Researcher: The target is mercuric reductase, possibly just one domain of it, with this sequence: MSTVTTLGVTGMTCANCVAHVTEELEKIDGVEQVMTVLEEGGESEVTVFSDEPLDEDALRAAVAEAGDDYAVASVEIQPDALAAQQAEQAPARQAAHDHAARDGDAG

The starting design is an 87-residue minibinder: GPLALLRAAPESSYRDVIYYVAQEYIREARERRLSGAEAEALLARAFRDFNAIGAFIMDNVKSSLERRRLTRFVARMFAGVLRVIKQ

Predicted complex (target, then binder):
């Protein structure tokens, strides 16, 4: 089972900031990977991958440990990310299937 | 690699390219029946590719709404790859 946790983090301004946040998050037991998309001057998207859902308080503490200027603006946890991924893609896959079938009909 | 595919594609195709990259990793993982060390190597390569895709999106997609939608899609595709490699 794959859990995807997406943190909205403000205050990160450079690659060193990203490295510090990543390092602290990786100390949490169960964290497999951390992916960060830095948005300087805004809310950066920090995605944490794990087998089991992680404790939100631990996630917030890790970000706080990385630096005083960082704030967690949002936390979104998807405990069964594969199932959620398939559900979110279903309308797009349905539309693609419909277009392929209808393209053969010349509409 | 995947950055070459993105550079050659219009922005409207980025979602399809990301999906394709994920499916190719999933296919490789299933076909090769990887051992522990080989699985870790494949996962490391996938992680690098998906991070590079995320960075490309931030550099090349002007709309902040679209950047957020695409980077979240990248993370979800990588989660699928991760699960297959680890099973």

Where do they meet?

Modeller: The structures are predicted and every outcome comes from comparing modelled interfaces, so nothing here is measured. Binder helices 3 and 4 lie across the target's strands, covering Met35, Val37 and Phe49. The target's Glu32, Glu39, Glu45 and Glu76 border this hydrophobic patch, and a neighbouring target helix presents Gln85 and Glu88.

Researcher: The first trial is F78G. In helix 4, binder Phe78 rests against the target's Gln33, Met35 and Phe49. What happens?

Modeller: The variant ranks lower than the start, with no reliable placement on the target. Glycine probably leaves the patch uncovered and may also loosen the helix.

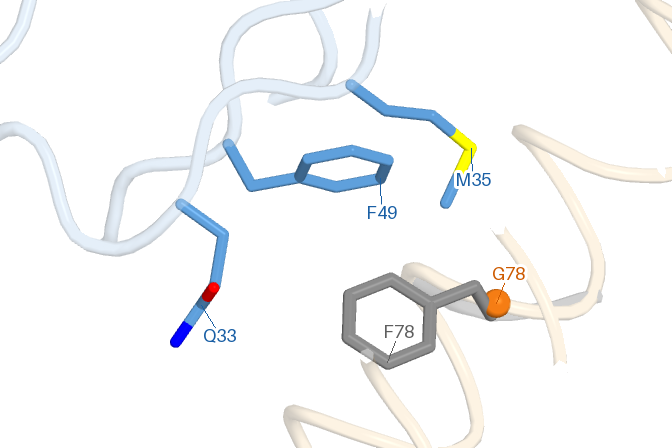
F78G laid onto the earlier design's pose, with the old side chain in gray, the new residue in orange and target Gln33, Met35 and Phe49 in blue. Throughout, dashed lines are the polar contacts of just the one model drawn; only those that persist from model to model count as bonds in the text.

Researcher: What about F47L+K86G? Binder Phe47, in helix 3, touches target Gln33 and Met35, while Lys86, in helix 4, forms a salt bridge with target Glu32.

Modeller: The pair is predicted to weaken binding, and the bound arrangement becomes uncertain. Losing the ring, the charge or both could be responsible.

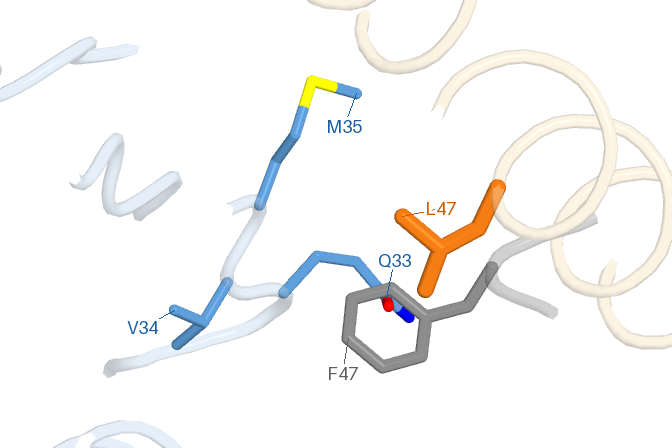
F47L beside target Gln33, Val34 and Met35.

Researcher: R68S replaces a helix 4 arginine that only grazes target Glu45. How does it fare?

Modeller: It ranks lower, so the start remains the best design so far. No dependable pose emerges, and such a faint original contact does not explain the loss.

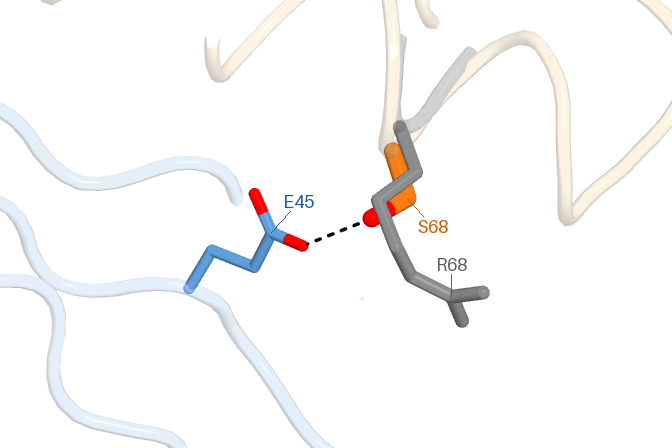
R68S with target Glu45.

Researcher: Binder Arg76, also in helix 4, hydrogen-bonds to target Gln78 and forms a salt bridge with Glu88. What does R76Y do?

Modeller: It is predicted to strengthen binding greatly and is carried forward. Tyrosine packs against target Val4, Gln78, Ala84 and Glu88, probably filling the space between the strands and the helix. That appears to outweigh losing binder Arg72's packing against target Glu45 and binder Arg83's salt bridge to target Asp80.

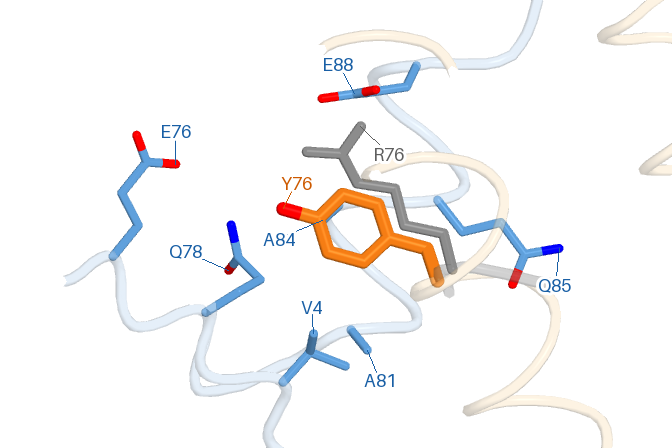
R76Y among target Val4, Gln78, Ala84 and Glu88.

Researcher: T71F+F78K changes two helix 4 residues: Thr71, which hydrogen-bonds to target Glu45, and Phe78, over target Gln33, Met35 and Phe49. What is the result?

Modeller: It ranks far lower than the best design so far and cannot be placed with confidence. A charge on the hydrophobic patch is a plausible cause, and glycine also suggests that the ring at 78 matters. The added bulk at 71 could contribute too.

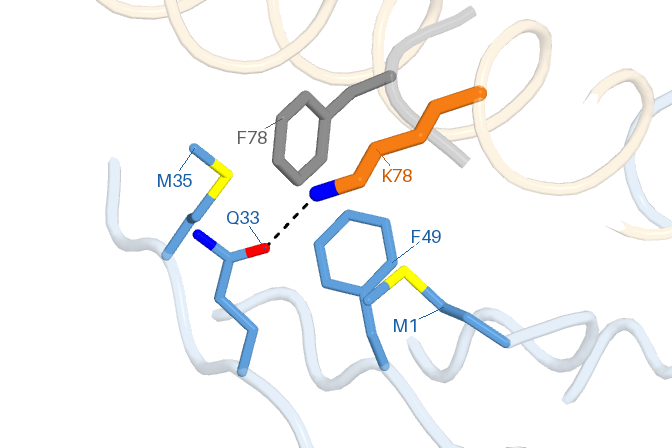
F78K near target Gln33, Met35 and Phe49.

Researcher: And D16W? Binder Asp16, in helix 2, has no consistent contact with the target at this stage.

Modeller: The ranking is essentially unchanged, and the edit is not kept. Tryptophan reaches target Ala95 and Ala96, but these peripheral contacts seem to add little.

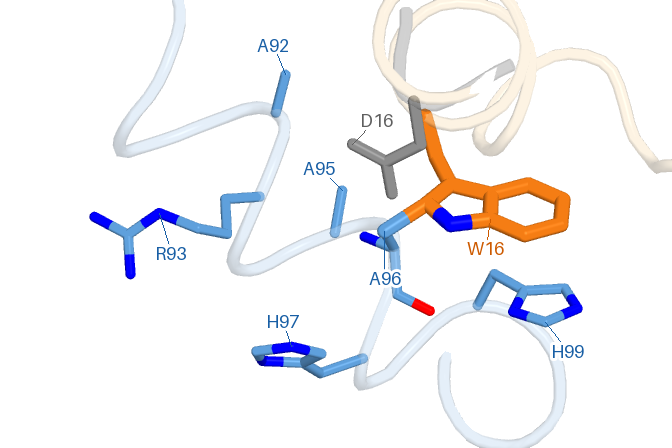
D16W with target Ala95, Ala96 and their neighbours.

Researcher: Y76W replaces the binder tyrosine lying against target Val4, Gln78, Ala84 and Glu88. How do the two rings compare?

Modeller: Tryptophan is predicted to weaken binding sharply. It touches target Gln78, Ala81 and Gln85, hydrogen-bonding to the last, and the whole binder shifts. Binder Asp16 meets target His99, while binder Met77 leaves target Gln85. The larger ring probably cannot fit where tyrosine sits.

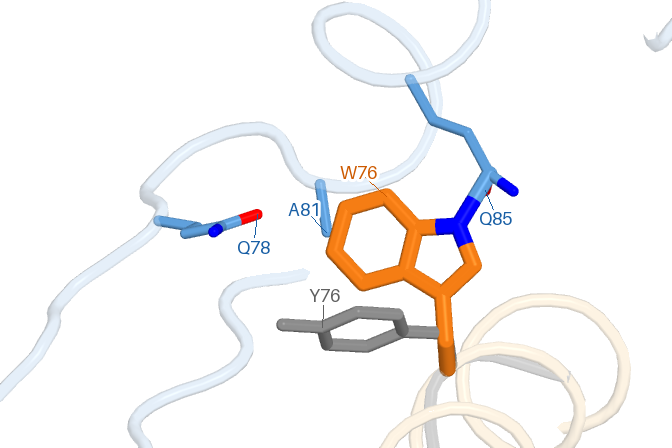
Y76W with target Gln78, Ala81 and Gln85, the old binder laid onto the new pose.

Researcher: The binder's Leu82, in helix 4, contacts target Gln33 and Phe49. What follows from L82V?

Modeller: That variant ranks far lower, and its position on the target is unresolved. Valine may be too short to reach those residues, and its branching near the backbone suits a helix less well.

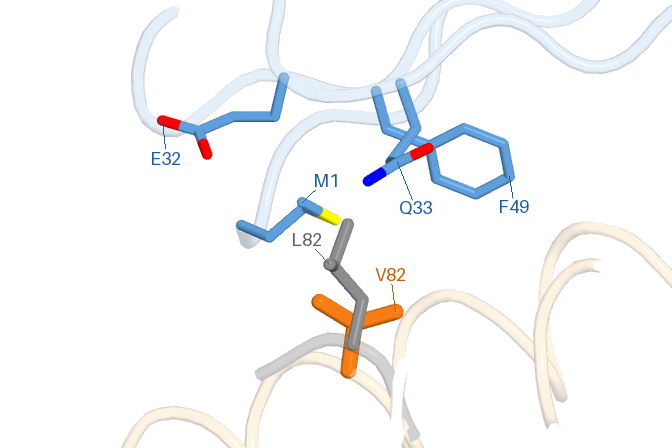
L82V beside target Glu32, Gln33 and Phe49.

Researcher: In A55Y+R72K, Ala55 of binder helix 3 has no regular partner, and Arg72 of helix 4 forms salt bridges with target Glu76 and Glu88. Where does this trial land?

Modeller: It ranks far higher, and both edits are carried forward. Binder Tyr55 lies against target Val37 and Leu38 and hydrogen-bonds to the backbone of Thr36 and Leu38. Binder Lys72 keeps only the bridge to target Glu76, and binder Asn51 gains a hydrogen bond to the target's Thr36 backbone. Tyrosine plausibly anchors helix 3 along the strand's edge, but neither edit is tested alone, so the credit belongs to the pair.

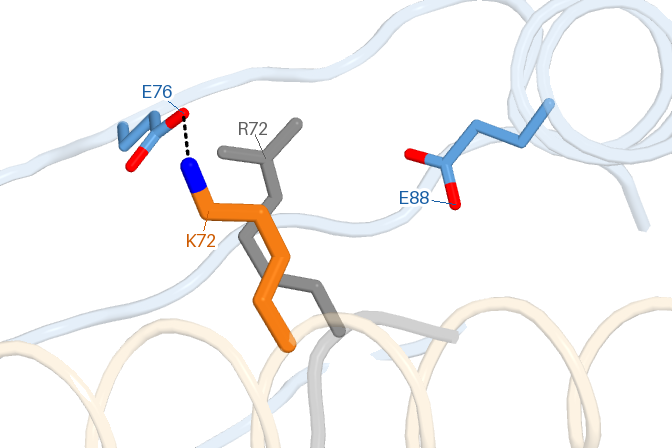
R72K with target Glu76 and Glu88.

Researcher: Besides that backbone bond, binder Asn51 touches target Met35 from helix 3. What does N51L change?

Modeller: Predicted binding stays about level, and asparagine is retained. Leucine only brushes target Met35, Thr36 and Val37, which suggests that the hydrogen bond is dispensable.

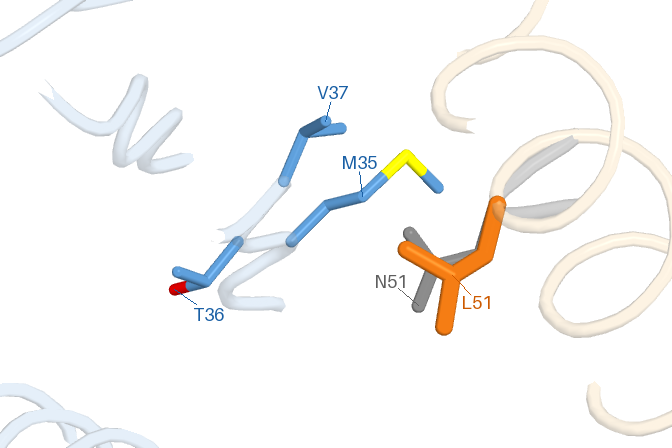
N51L alongside target Met35, Thr36 and Val37.

Researcher: How about L82R, at the binder leucine facing target Gln33 and Phe49?

Modeller: It ranks far lower. Arginine forms salt bridges with target Glu32 and Asp51, hydrogen-bonds to Ser2 and Gln33, and packs against Glu32, Phe49 and Ser50. Binder Phe47 also picks up target Gln33. However, binder Asn51 loses its backbone bond, and binder Tyr55 loses both its packing against target Val37 and its bond to Leu38. The new polar contacts may come at the expense of helix 3's fit.

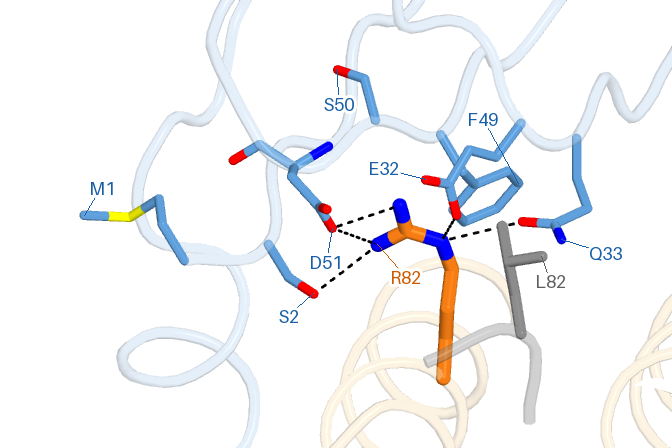
L82R among target Ser2, Glu32, Gln33, Phe49 and Asp51.

Researcher: Binder Phe47 now sits against target Val34 and Met35. What is the effect of F47M?

Modeller: It is predicted to weaken binding. Methionine contacts target Gln33 and Met35, and binder Lys86 loses its salt bridge to target Glu32. A flexible chain probably covers this surface less well than a flat ring, consistent with the earlier trial containing leucine here.

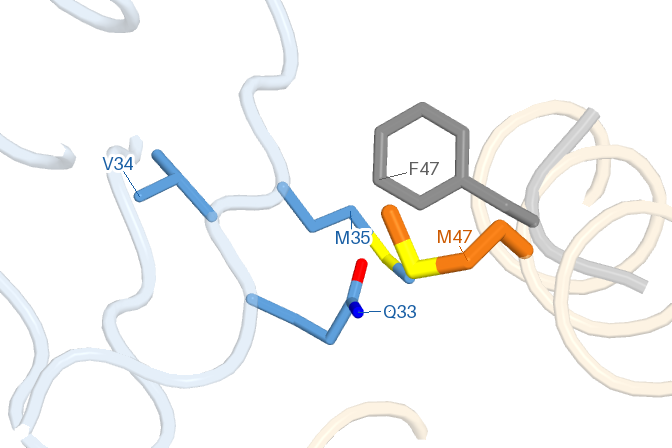
F47M next to target Gln33, Val34 and Met35.

Researcher: M77N alters a helix 4 methionine that leans on target Gln85. How does it compare?

Modeller: It ranks higher and becomes the best design so far. Asparagine keeps the contact and adds a hydrogen bond to target Gln85, which binder Tyr19 now touches as well. An amide likely suits this polar partner better than a hydrophobic chain does.

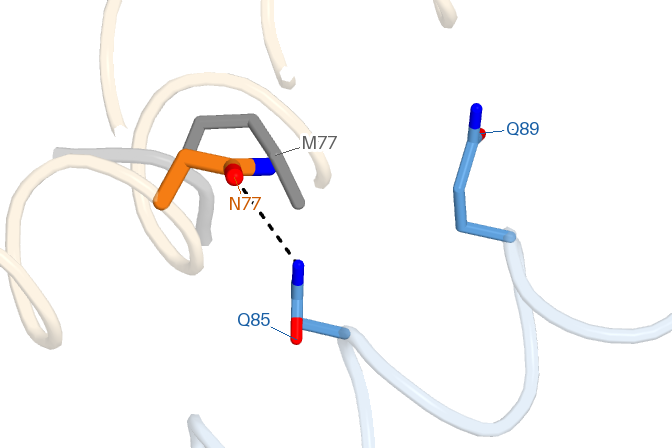
M77N with target Gln85 and Gln89.

Researcher: Next is M58R+R83E. Binder Met58, in helix 3, contacts target Val37 and Glu39, and Arg83, in helix 4, skims the target's Ser2 and Leu82. What comes of it?

Modeller: The ranking hardly moves, and neither edit is kept. Binder Arg58 still touches target Val37 and bonds to the Leu38 backbone. Binder Glu83 hydrogen-bonds to target Ser2 but sits near the similarly charged Asp51. Gains and costs may cancel, or both edits may matter little.

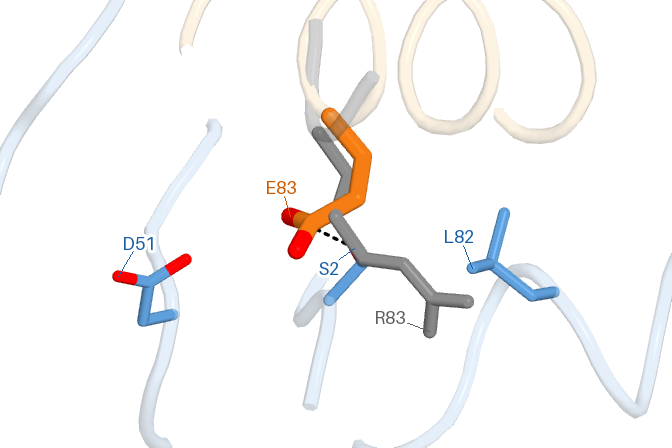
R83E near target Ser2, Asp51 and Leu82.

Researcher: Binder Tyr19, in helix 2, lies along target Gln85, Gln89 and Arg93. What happens with Y19R?

Modeller: It ranks about the same, so tyrosine stays. Arginine touches only target Gln89, binder Phe73 loses its contact with that residue, and binder Lys86 parts from target Glu32. These contacts appear to contribute little.

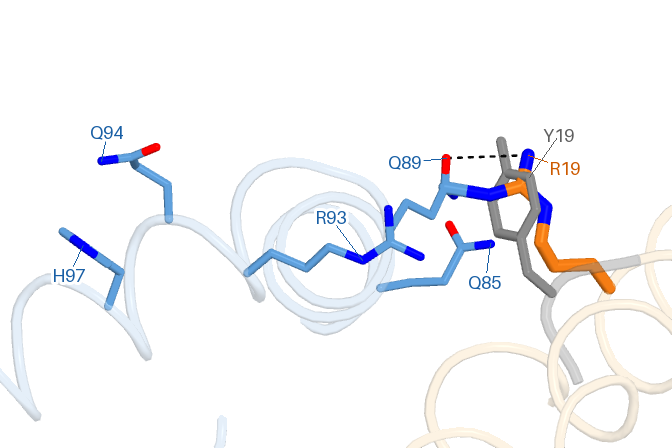
Y19R beside target Gln85, Gln89 and Arg93.

Researcher: And R68N, now that binder Arg68 has no persistent target contact?

Modeller: There is no appreciable change in predicted binding, and the edit is dropped. Asparagine finds no steady partner either, and a salt bridge from binder Lys86 to target Asp51 disappears. Position 68 seems to lie outside the working interface in this design.

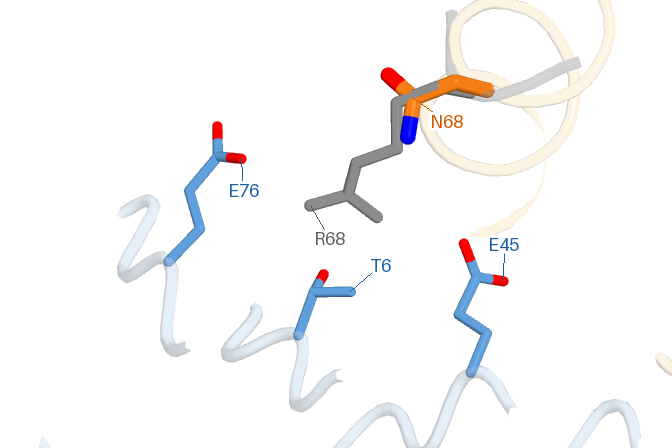
R68N with target Thr6, Glu45 and Glu76.

Researcher: R15V replaces a helix 2 arginine that forms a salt bridge with target Glu88. How does it rank?

Modeller: Roughly level with the best design so far, which stands. Valine just grazes target Gln89, and binder Lys86 again loses its bridge to target Asp51. Both bridges may be exposed to water, where charge pairs often add little.

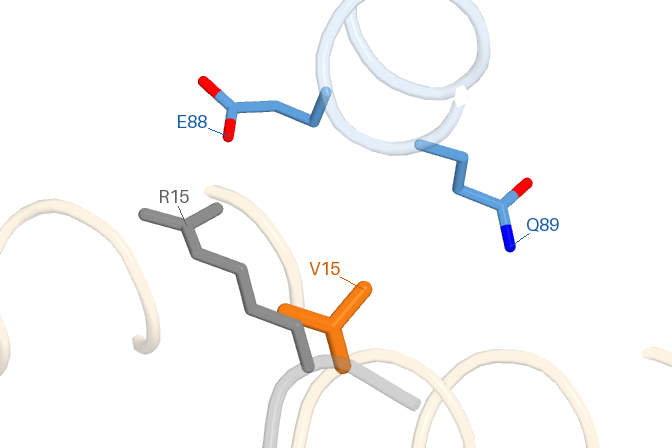
R15V near target Glu88 and Gln89.

Researcher: What does R68H do at the binder's unpartnered Arg68?

Modeller: It leaves the ranking much as it is and is not adopted. Histidine makes a glancing contact with target Glu76, while binder Lys86 loses its bridge to target Asp51. The position looks tolerant here. Serine's lower rank comes from the starting design, so that difference could reflect either the residue or its surroundings.

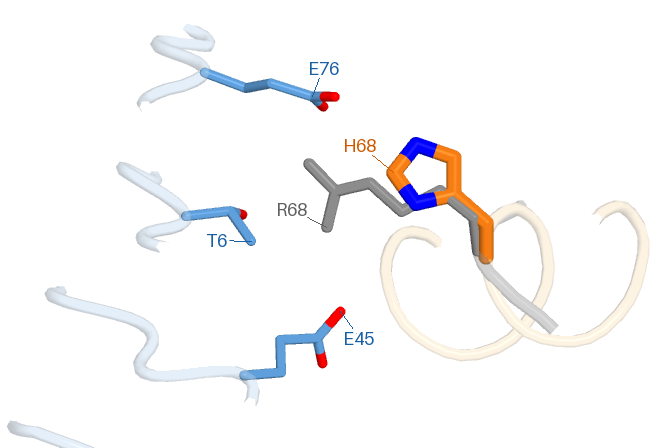
R68H beside target Thr6, Glu45 and Glu76.

Researcher: N51F changes the binder asparagine that touches target Met35 and bonds to the Thr36 backbone. What is predicted?

Modeller: Binding is predicted to weaken greatly. Phenylalanine scarcely meets target Met35 and Thr36, and binder Lys86 loses its packing against target Glu32 and its bridge to Asp51. Leucine gives up the backbone bond without penalty, so the ring's bulk is the likelier problem.

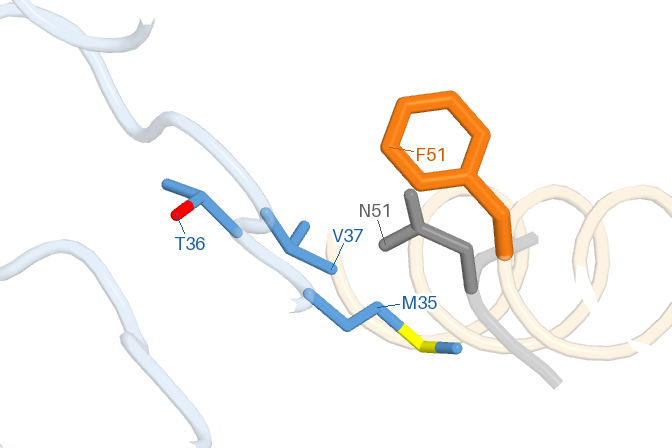
N51F alongside target Met35, Thr36 and Val37.

Researcher: Which design is best overall?

Modeller: The one carrying A55Y+R72K+R76Y+M77N, which ranks far higher than the start and has a confidently predicted interface: GPLALLRAAPESSYRDVIYYVAQEYIREARERRLSGAEAEALLARAFRDFNAIGYFIMDNVKSSLERRRLTKFVAYNFAGVLRVIKQ

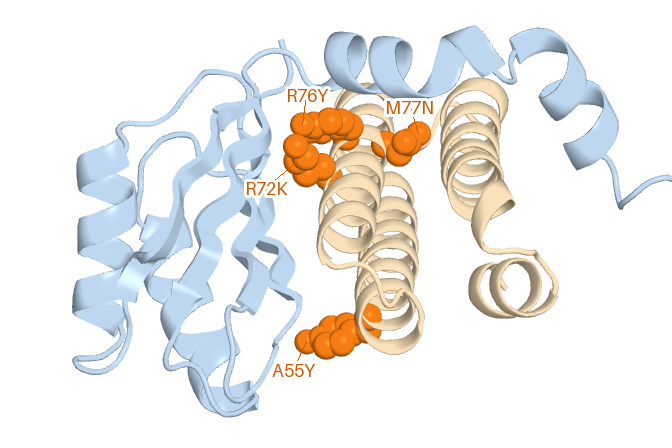
The whole final complex, with the target in pale blue, the binder in pale orange and the side chains that differ from the start as orange spheres.

Researcher: What does this target want from a binder?

Modeller: The predictions favor well-fitted hydrophobic side chains over the strand surface around target Met35 and Phe49: phenylalanine at binder positions 47 and 78, and leucine at 82. They favor tyrosine at binder position 76, between the target's strands and helix, and a small amide at 77 facing target Gln85. Binder Tyr55, along target Val37 and Leu38, and binder Lys72, opposite target Glu76, are supported as a pair.

Binder positions 15, 16 and 19 tolerate the edits tried, as does 68 in the final design. The changes to avoid are removing the ring at 47 or 78, shortening or charging 82, and placing tryptophan at 76 or phenylalanine at 51. In these predictions, a side chain that fits its site and preserves the neighbouring contacts tends to count for more than an extra salt bridge.